The starting design is a 94-residue minibinder modelled against a thioredoxin family protein from an unclassified Chamaesiphon. All structures and binding outcomes here come from computation, and none has been measured.

Target: MAEFIADETEFNARLAEANILVVYCTAPWCGPCKLVTPSIDRLSAEYGDRAQIFKLDIEVNRPFAKQLGLRNIPVVLYFKAGEKVQTILGVKEYEEYNLALTNLLE

Starting design: EILERHEAKEDGNRVDEVIFRYTEKAIEAKGPYYSNGRPKATYEARIYEDDGDLTLLANVTMTNGKEHFVVAFGKSLEDLLLEFLRNVREVAKQ

Predicted starting complex, target first:
Amino acid sequence: MAEFIADETEFNARLAEANILVVYCTAPWCGPCKLVTPSIDRLSAEYGDRAQIFKLDIEVNRPFAKQLGLRNIPVVLYFKAGEKVQTILGVKEYEEYNLALTNLLE
Amino acid sequence: EILERHEAKEDGNRVDEVIFRYTEKAIEAKGPYYSNGRPKATYEARIYEDDGDLTLLANVTMTNGKEHFVVAFGKSLEDLLLEFLRNVREVAKQ
């Protein structure tokens, strides 16, 4: 299962470390997130050696969620070399999250 | 328990009869969402305050059963509810 980033400080550390970083913005009581969480955990299991893949709990990271400009969740943010390169909004099938990551892995 | 009624509306969309319940962690709120005078969704929300900034997080269930989770920010309750209304309208188009 993908682990949680605790806060913006840890996010910034991970962003600086990782060539590829994927952040799944979620909350414990988010209804539609139930459909996405299994896909993100699968992604983490399959690609965890080639990308850093984390969850972010926005309910306990509200100023950071504002800074990220979030208007709804689930949302999955993809970063390459410290730059945001893709955003997937809403509930999607595993294949969409997978394709976005494999495009960055080339 | 104290219940407060709040309203926001814009461009034929509105939330009204927003019922607040005050808890230790957050203000809990729920109510209907209307578009062009017709109920289109219900929501259950939590509202937080952080140094004068307000955050609203809500599960939104459309009348067709489709679920969304909406996030809104504002400096006042009025601004927060308007942002929430706009963000619900946006996900309703999906």

The binder meets the target with strands 4 to 6 and its helix. On strand 6, the backbones of binder F69 and V71 hydrogen-bond to target I73 and R71, respectively. Binder R46, L57, N59 and F69 gather around target W29, while Y48 lies against target E59 and R62. Binder R46, D50, D53 and E90 form salt bridges with target E59, R62, K66 and R71, in that order. This design is the first baseline, and a mutant replaces the baseline only if it is predicted to bind better.

E90L, in the binder's helix, is predicted to leave binding about the same. The salt bridge to target R71 gives way to leucine packing on that arginine, and binder L57 gains contact with target I58. The added packing may offset the lost charge pair.

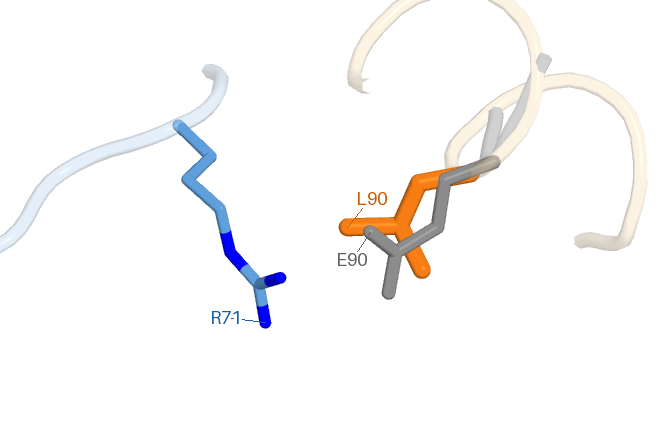
E90L beside target R71, with the old side chain gray, the new one orange and target residues blue. The close-ups each come from a single predicted structure, whose polar contacts are dashed; the description keeps to bonds found in a majority of the models.

F73H, on strand 6, is expected to make little difference. Phenylalanine rests on target A65 and K66, whereas the smaller, more polar histidine keeps only K66. Binder L57 gains target I58, while V71 leaves target N72 and N87 loses its hydrogen bond to target R71.

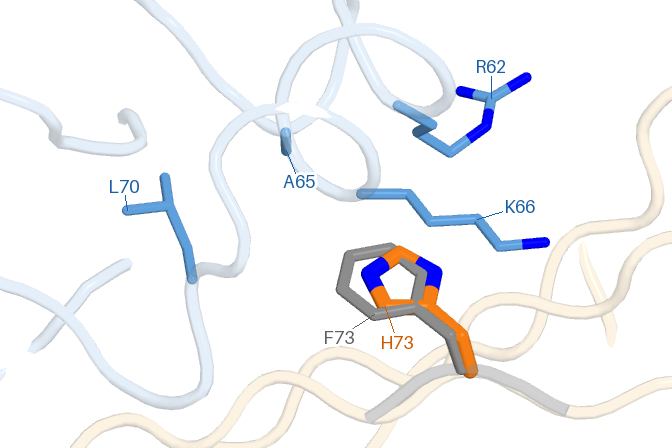
F73H with target R62, A65, K66 and L70.

E44Q, on strand 4, is computed to be neutral. Both side chains only graze target W29, so removing the charge disturbs no close interaction.

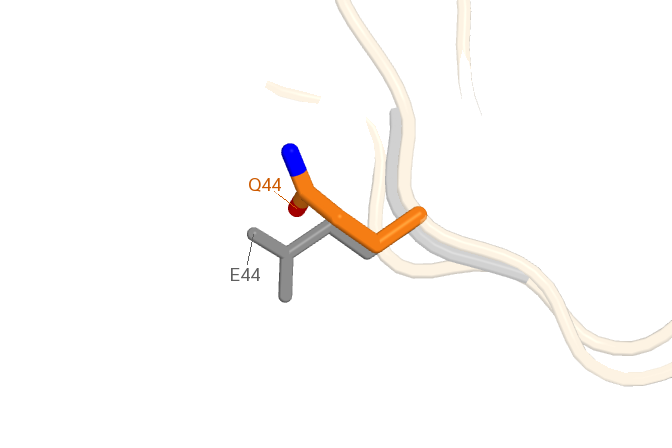
E44Q, with no target residue near enough to draw.

D50E, D53Y and F73M together give a comparable predicted binder. The longer E50, on strand 4, keeps the salt bridge to target R62 and also packs against it. Y53, on strand 5, trades a salt bridge with target K66 for packing, and M73 touches K66 but not A65. The contacts of binder L57, V71 and N87 shift as with F73H, and binder K75 is no longer close to the like charge of K66. Gains and losses may cancel.

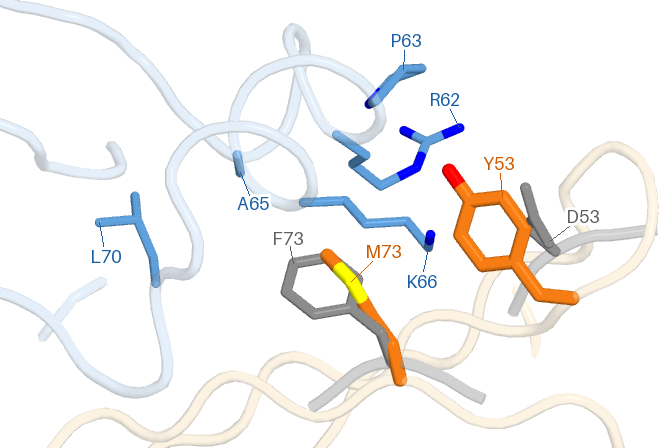
F73M and D53Y with target R62, P63, A65, K66 and L70.

H68V is expected neither to help nor to hurt. Although it lies on strand 6, either residue only brushes target P32.

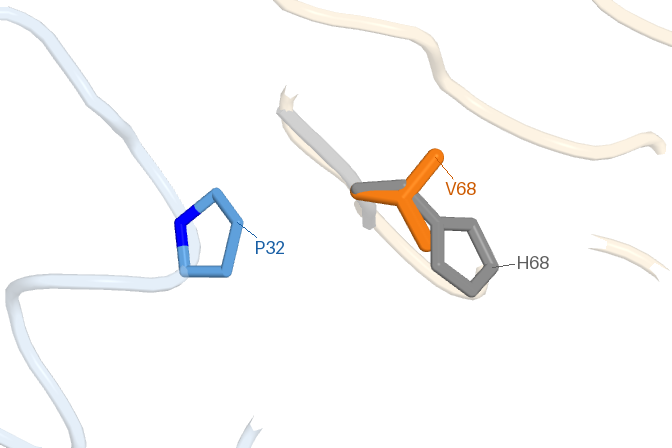
H68V next to target P32.

With F73Y, predicted binding is essentially unchanged. Tyrosine adds a hydroxyl group and hydrogen-bonds to the backbone of target A65, K66 and L70, while still packing on K66. However, packing on A65 goes, binder V71 leaves target N72, and binder N87 and E90 lose their polar links to target R71. New hydrogen bonds need not bring a net gain.

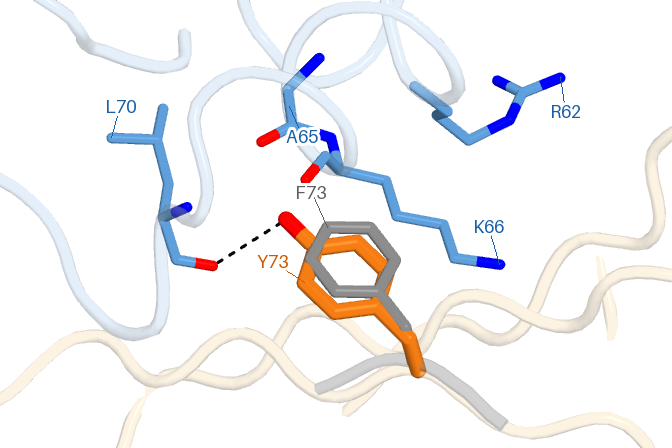
F73Y with target R62, A65, K66 and L70.

The mutant combining A58E, F69Y and E90D is a poorer predicted binder. On strand 5, A58 grazes target W29, but E58 makes no lasting contact. Y69 keeps the backbone pairing but exchanges target P32 for A27, and D90 still pairs with target R71. Binder L57 and N59 stop packing on W29, and V71 leaves target N72. Looser packing around the tryptophan is a plausible cause, though no single substitution can be blamed.

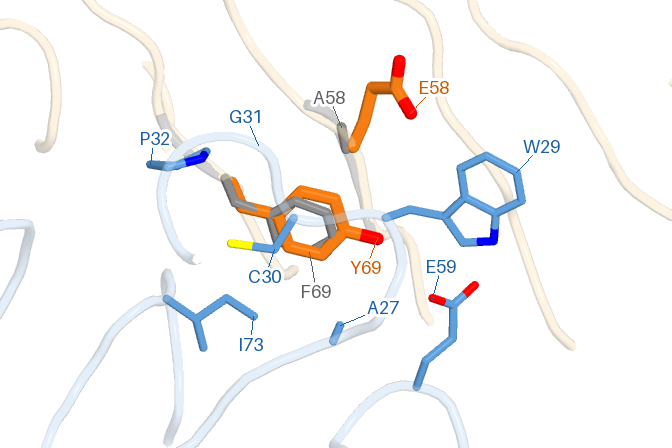
F69Y and A58E with target A27, W29, C30, G31, P32, E59 and I73.

D50S is computed to have little effect. Serine hydrogen-bonds to target R62 in place of the salt bridge, and binder E90 also loses its bridge to target R71. A neutral polar partner seems sufficient for R62 here.

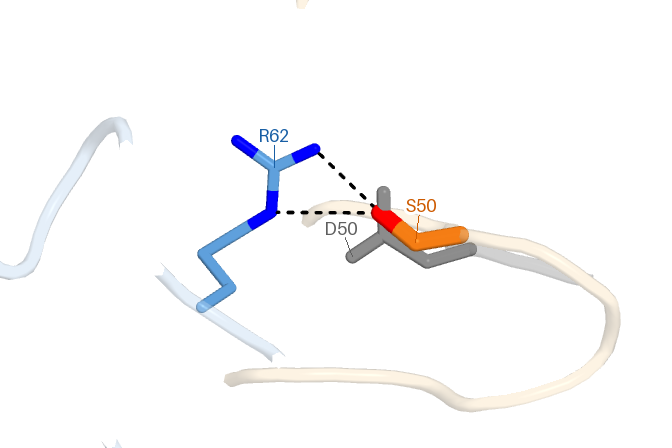
D50S beside target R62.

L57S, E83S and V91A jointly leave predicted binding about level. On strand 5, S57 hydrogen-bonds to target E59 instead of packing on it and W29. In the helix, S83 gives up a faint contact with target R71, and A91 hardly reaches target N72. Binder R46 loses its bridge to E59, and V71 stops packing on target R71 and N72. Binder Q94 may compensate by hydrogen-bonding to N72 and packing on target L89.

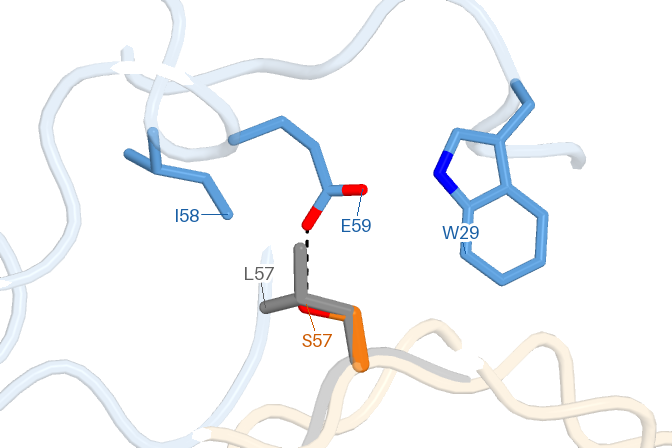
L57S with target W29, I58 and E59.

A26G, K75S and K93S are computed to be neutral as a group. Position 26, on strand 3, and position 93, in the helix, have no persistent target contact before or after. K75S removes a positive charge from a binder loop near target K66, which should ease repulsion, but no net benefit appears.

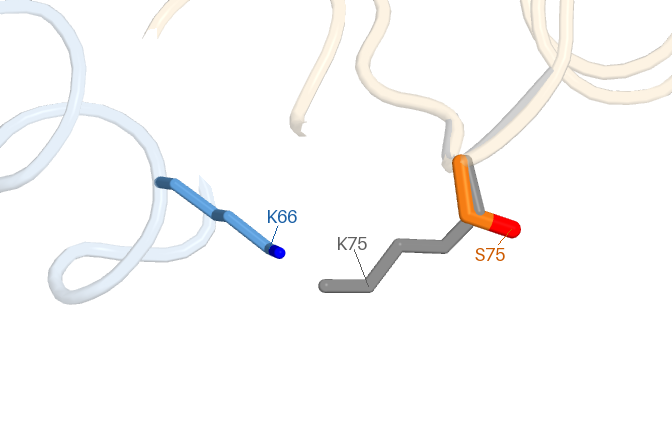
K75S near target K66.

K93A is predicted to improve binding and becomes the baseline. Neither lysine nor alanine holds a contact with the target, but farther along the helix, binder E83 now forms a salt bridge with target R71. The effect is presumably indirect. Alanine favors helices more than serine does, which might explain why the mutant containing K93S shows no gain, although its other substitutions cloud the comparison.

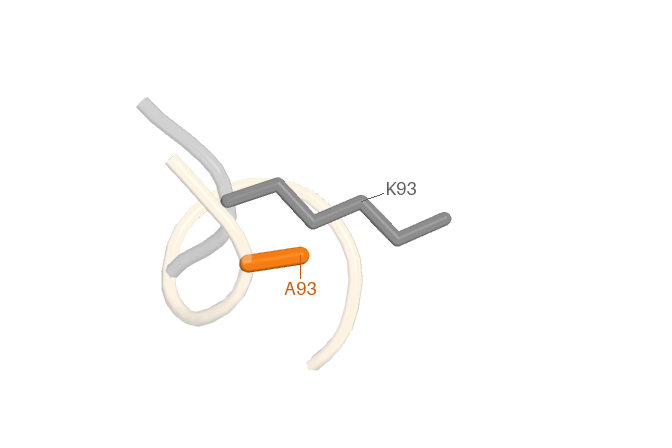
K93A, with no target residue close enough to show.

F20Y, added to the K93A baseline, is expected to bind about equally well. This strand 2 position has no sustained contact with the target, with or without the hydroxyl.

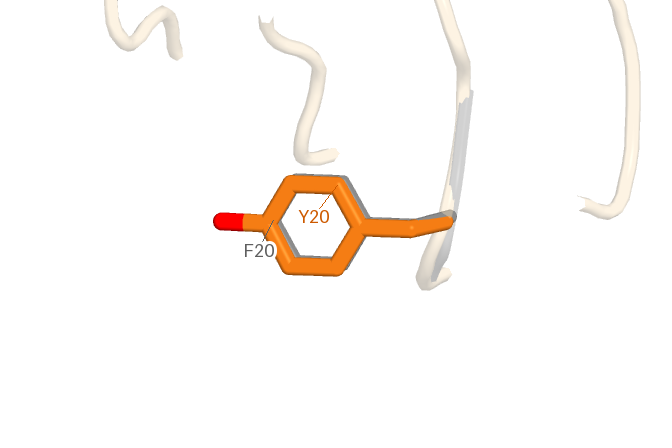
F20Y, with no target residue within drawing range.

E90L on the K93A baseline is expected to hurt. Leucine again replaces the salt bridge to target R71 with packing, but this time binder L57 gains no contact with target I58. That missing compensation may be why a substitution that is neutral in the starting design has a cost here.

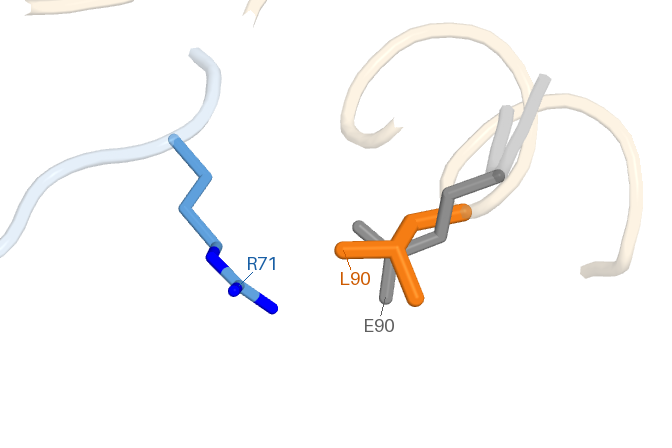
E90L alongside target R71.

Y48E, on strand 4, is predicted to impair binding. Tyrosine packs on target E59 and R62 and hydrogen-bonds to E59, while glutamate keeps only the packing on R62. Binder N59 also stops packing on target W29, V71 leaves target N72, and E83 loses its bridge to target R71. A broad ring with a hydrogen-bond donor probably suits this spot better than a negative charge near the acidic E59.

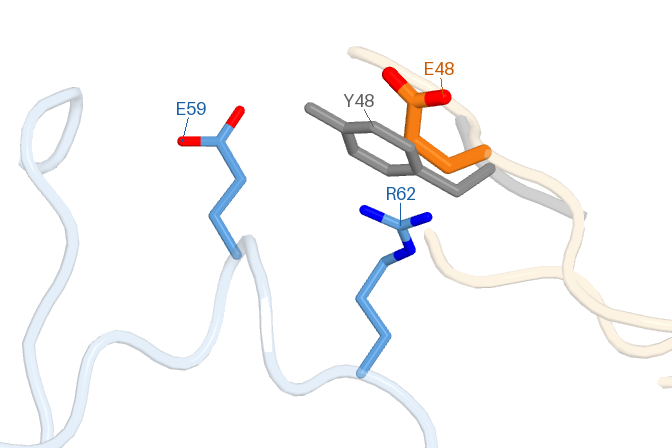
Y48E with target E59 and R62.

K9E, E17F and E44R together are computed to be favorable and join K93A in the baseline. Positions 9 and 17, on strands 1 and 2, make no regular target contact in either form, and R44 only skims target W29, as glutamate does. The contacts do not explain the gain, and it cannot be assigned to one substitution.

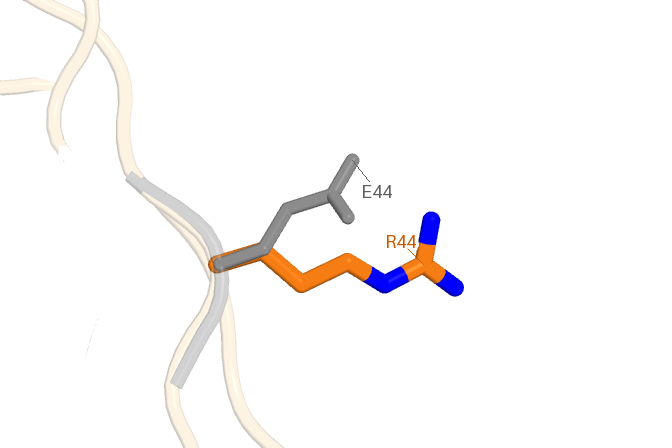
E44R, with no target residue near enough to appear.

With F69H, V71A and E83A added to that baseline, the design is expected to be a weaker binder. H69 keeps the same target partners as phenylalanine but is more polar. A71 retains the backbone hydrogen bond but no longer packs on target R71 and N72, and A83 cannot form the bridge to R71. Binder N87 also loses its hydrogen bond to R71, and L57 and N59 stop packing on target W29, although R44 now rests on it. Thinner contact around both R71 and W29 may account for the decline, but the substitutions cannot be separated.

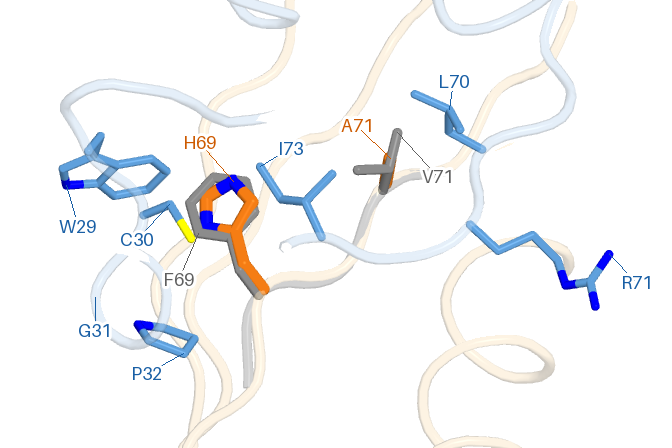
F69H and V71A with target W29, C30, G31, P32, L70, R71 and I73.

The best design overall carries K9E, E17F, E44R and K93A. It is a better predicted binder than the start, and its interface is modelled with confidence.

Final design: EILERHEAEEDGNRVDFVIFRYTEKAIEAKGPYYSNGRPKATYRARIYEDDGDLTLLANVTMTNGKEHFVVAFGKSLEDLLLEFLRNVREVAAQ

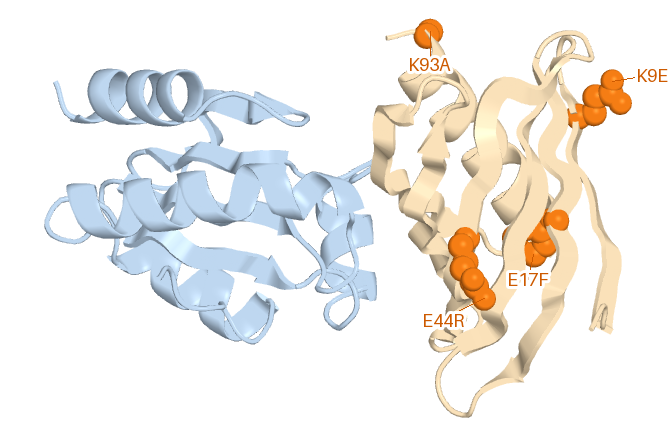
The final complex, with the target pale blue, the binder pale orange and side chains that differ from the start as orange spheres.

The predictions favor a binder that pairs a strand with the backbone of target R71 and I73 and keeps target W29 well covered. Hydrophobic F69 and V71 occupy that strand, with R46, L57 and N59 completing the surroundings of the tryptophan. Binder position 48 favors tyrosine against target E59 and R62. Target R71 appears best served by the acidic E83 and E90 and the polar N87 of the binder's helix, where alanine is preferred to lysine at position 93.

Near target R62 and K66 there is more freedom: binder position 50 accepts acidic residues or serine, and position 73 accepts several large side chains. The predictions argue against glutamate at binder position 48, leucine at 90 once A93 is present, and combinations that pull both L57 and N59 out of their packing on target W29. The favorable substitutions all lie outside the close contacts, so the rest of the binder deserves attention too.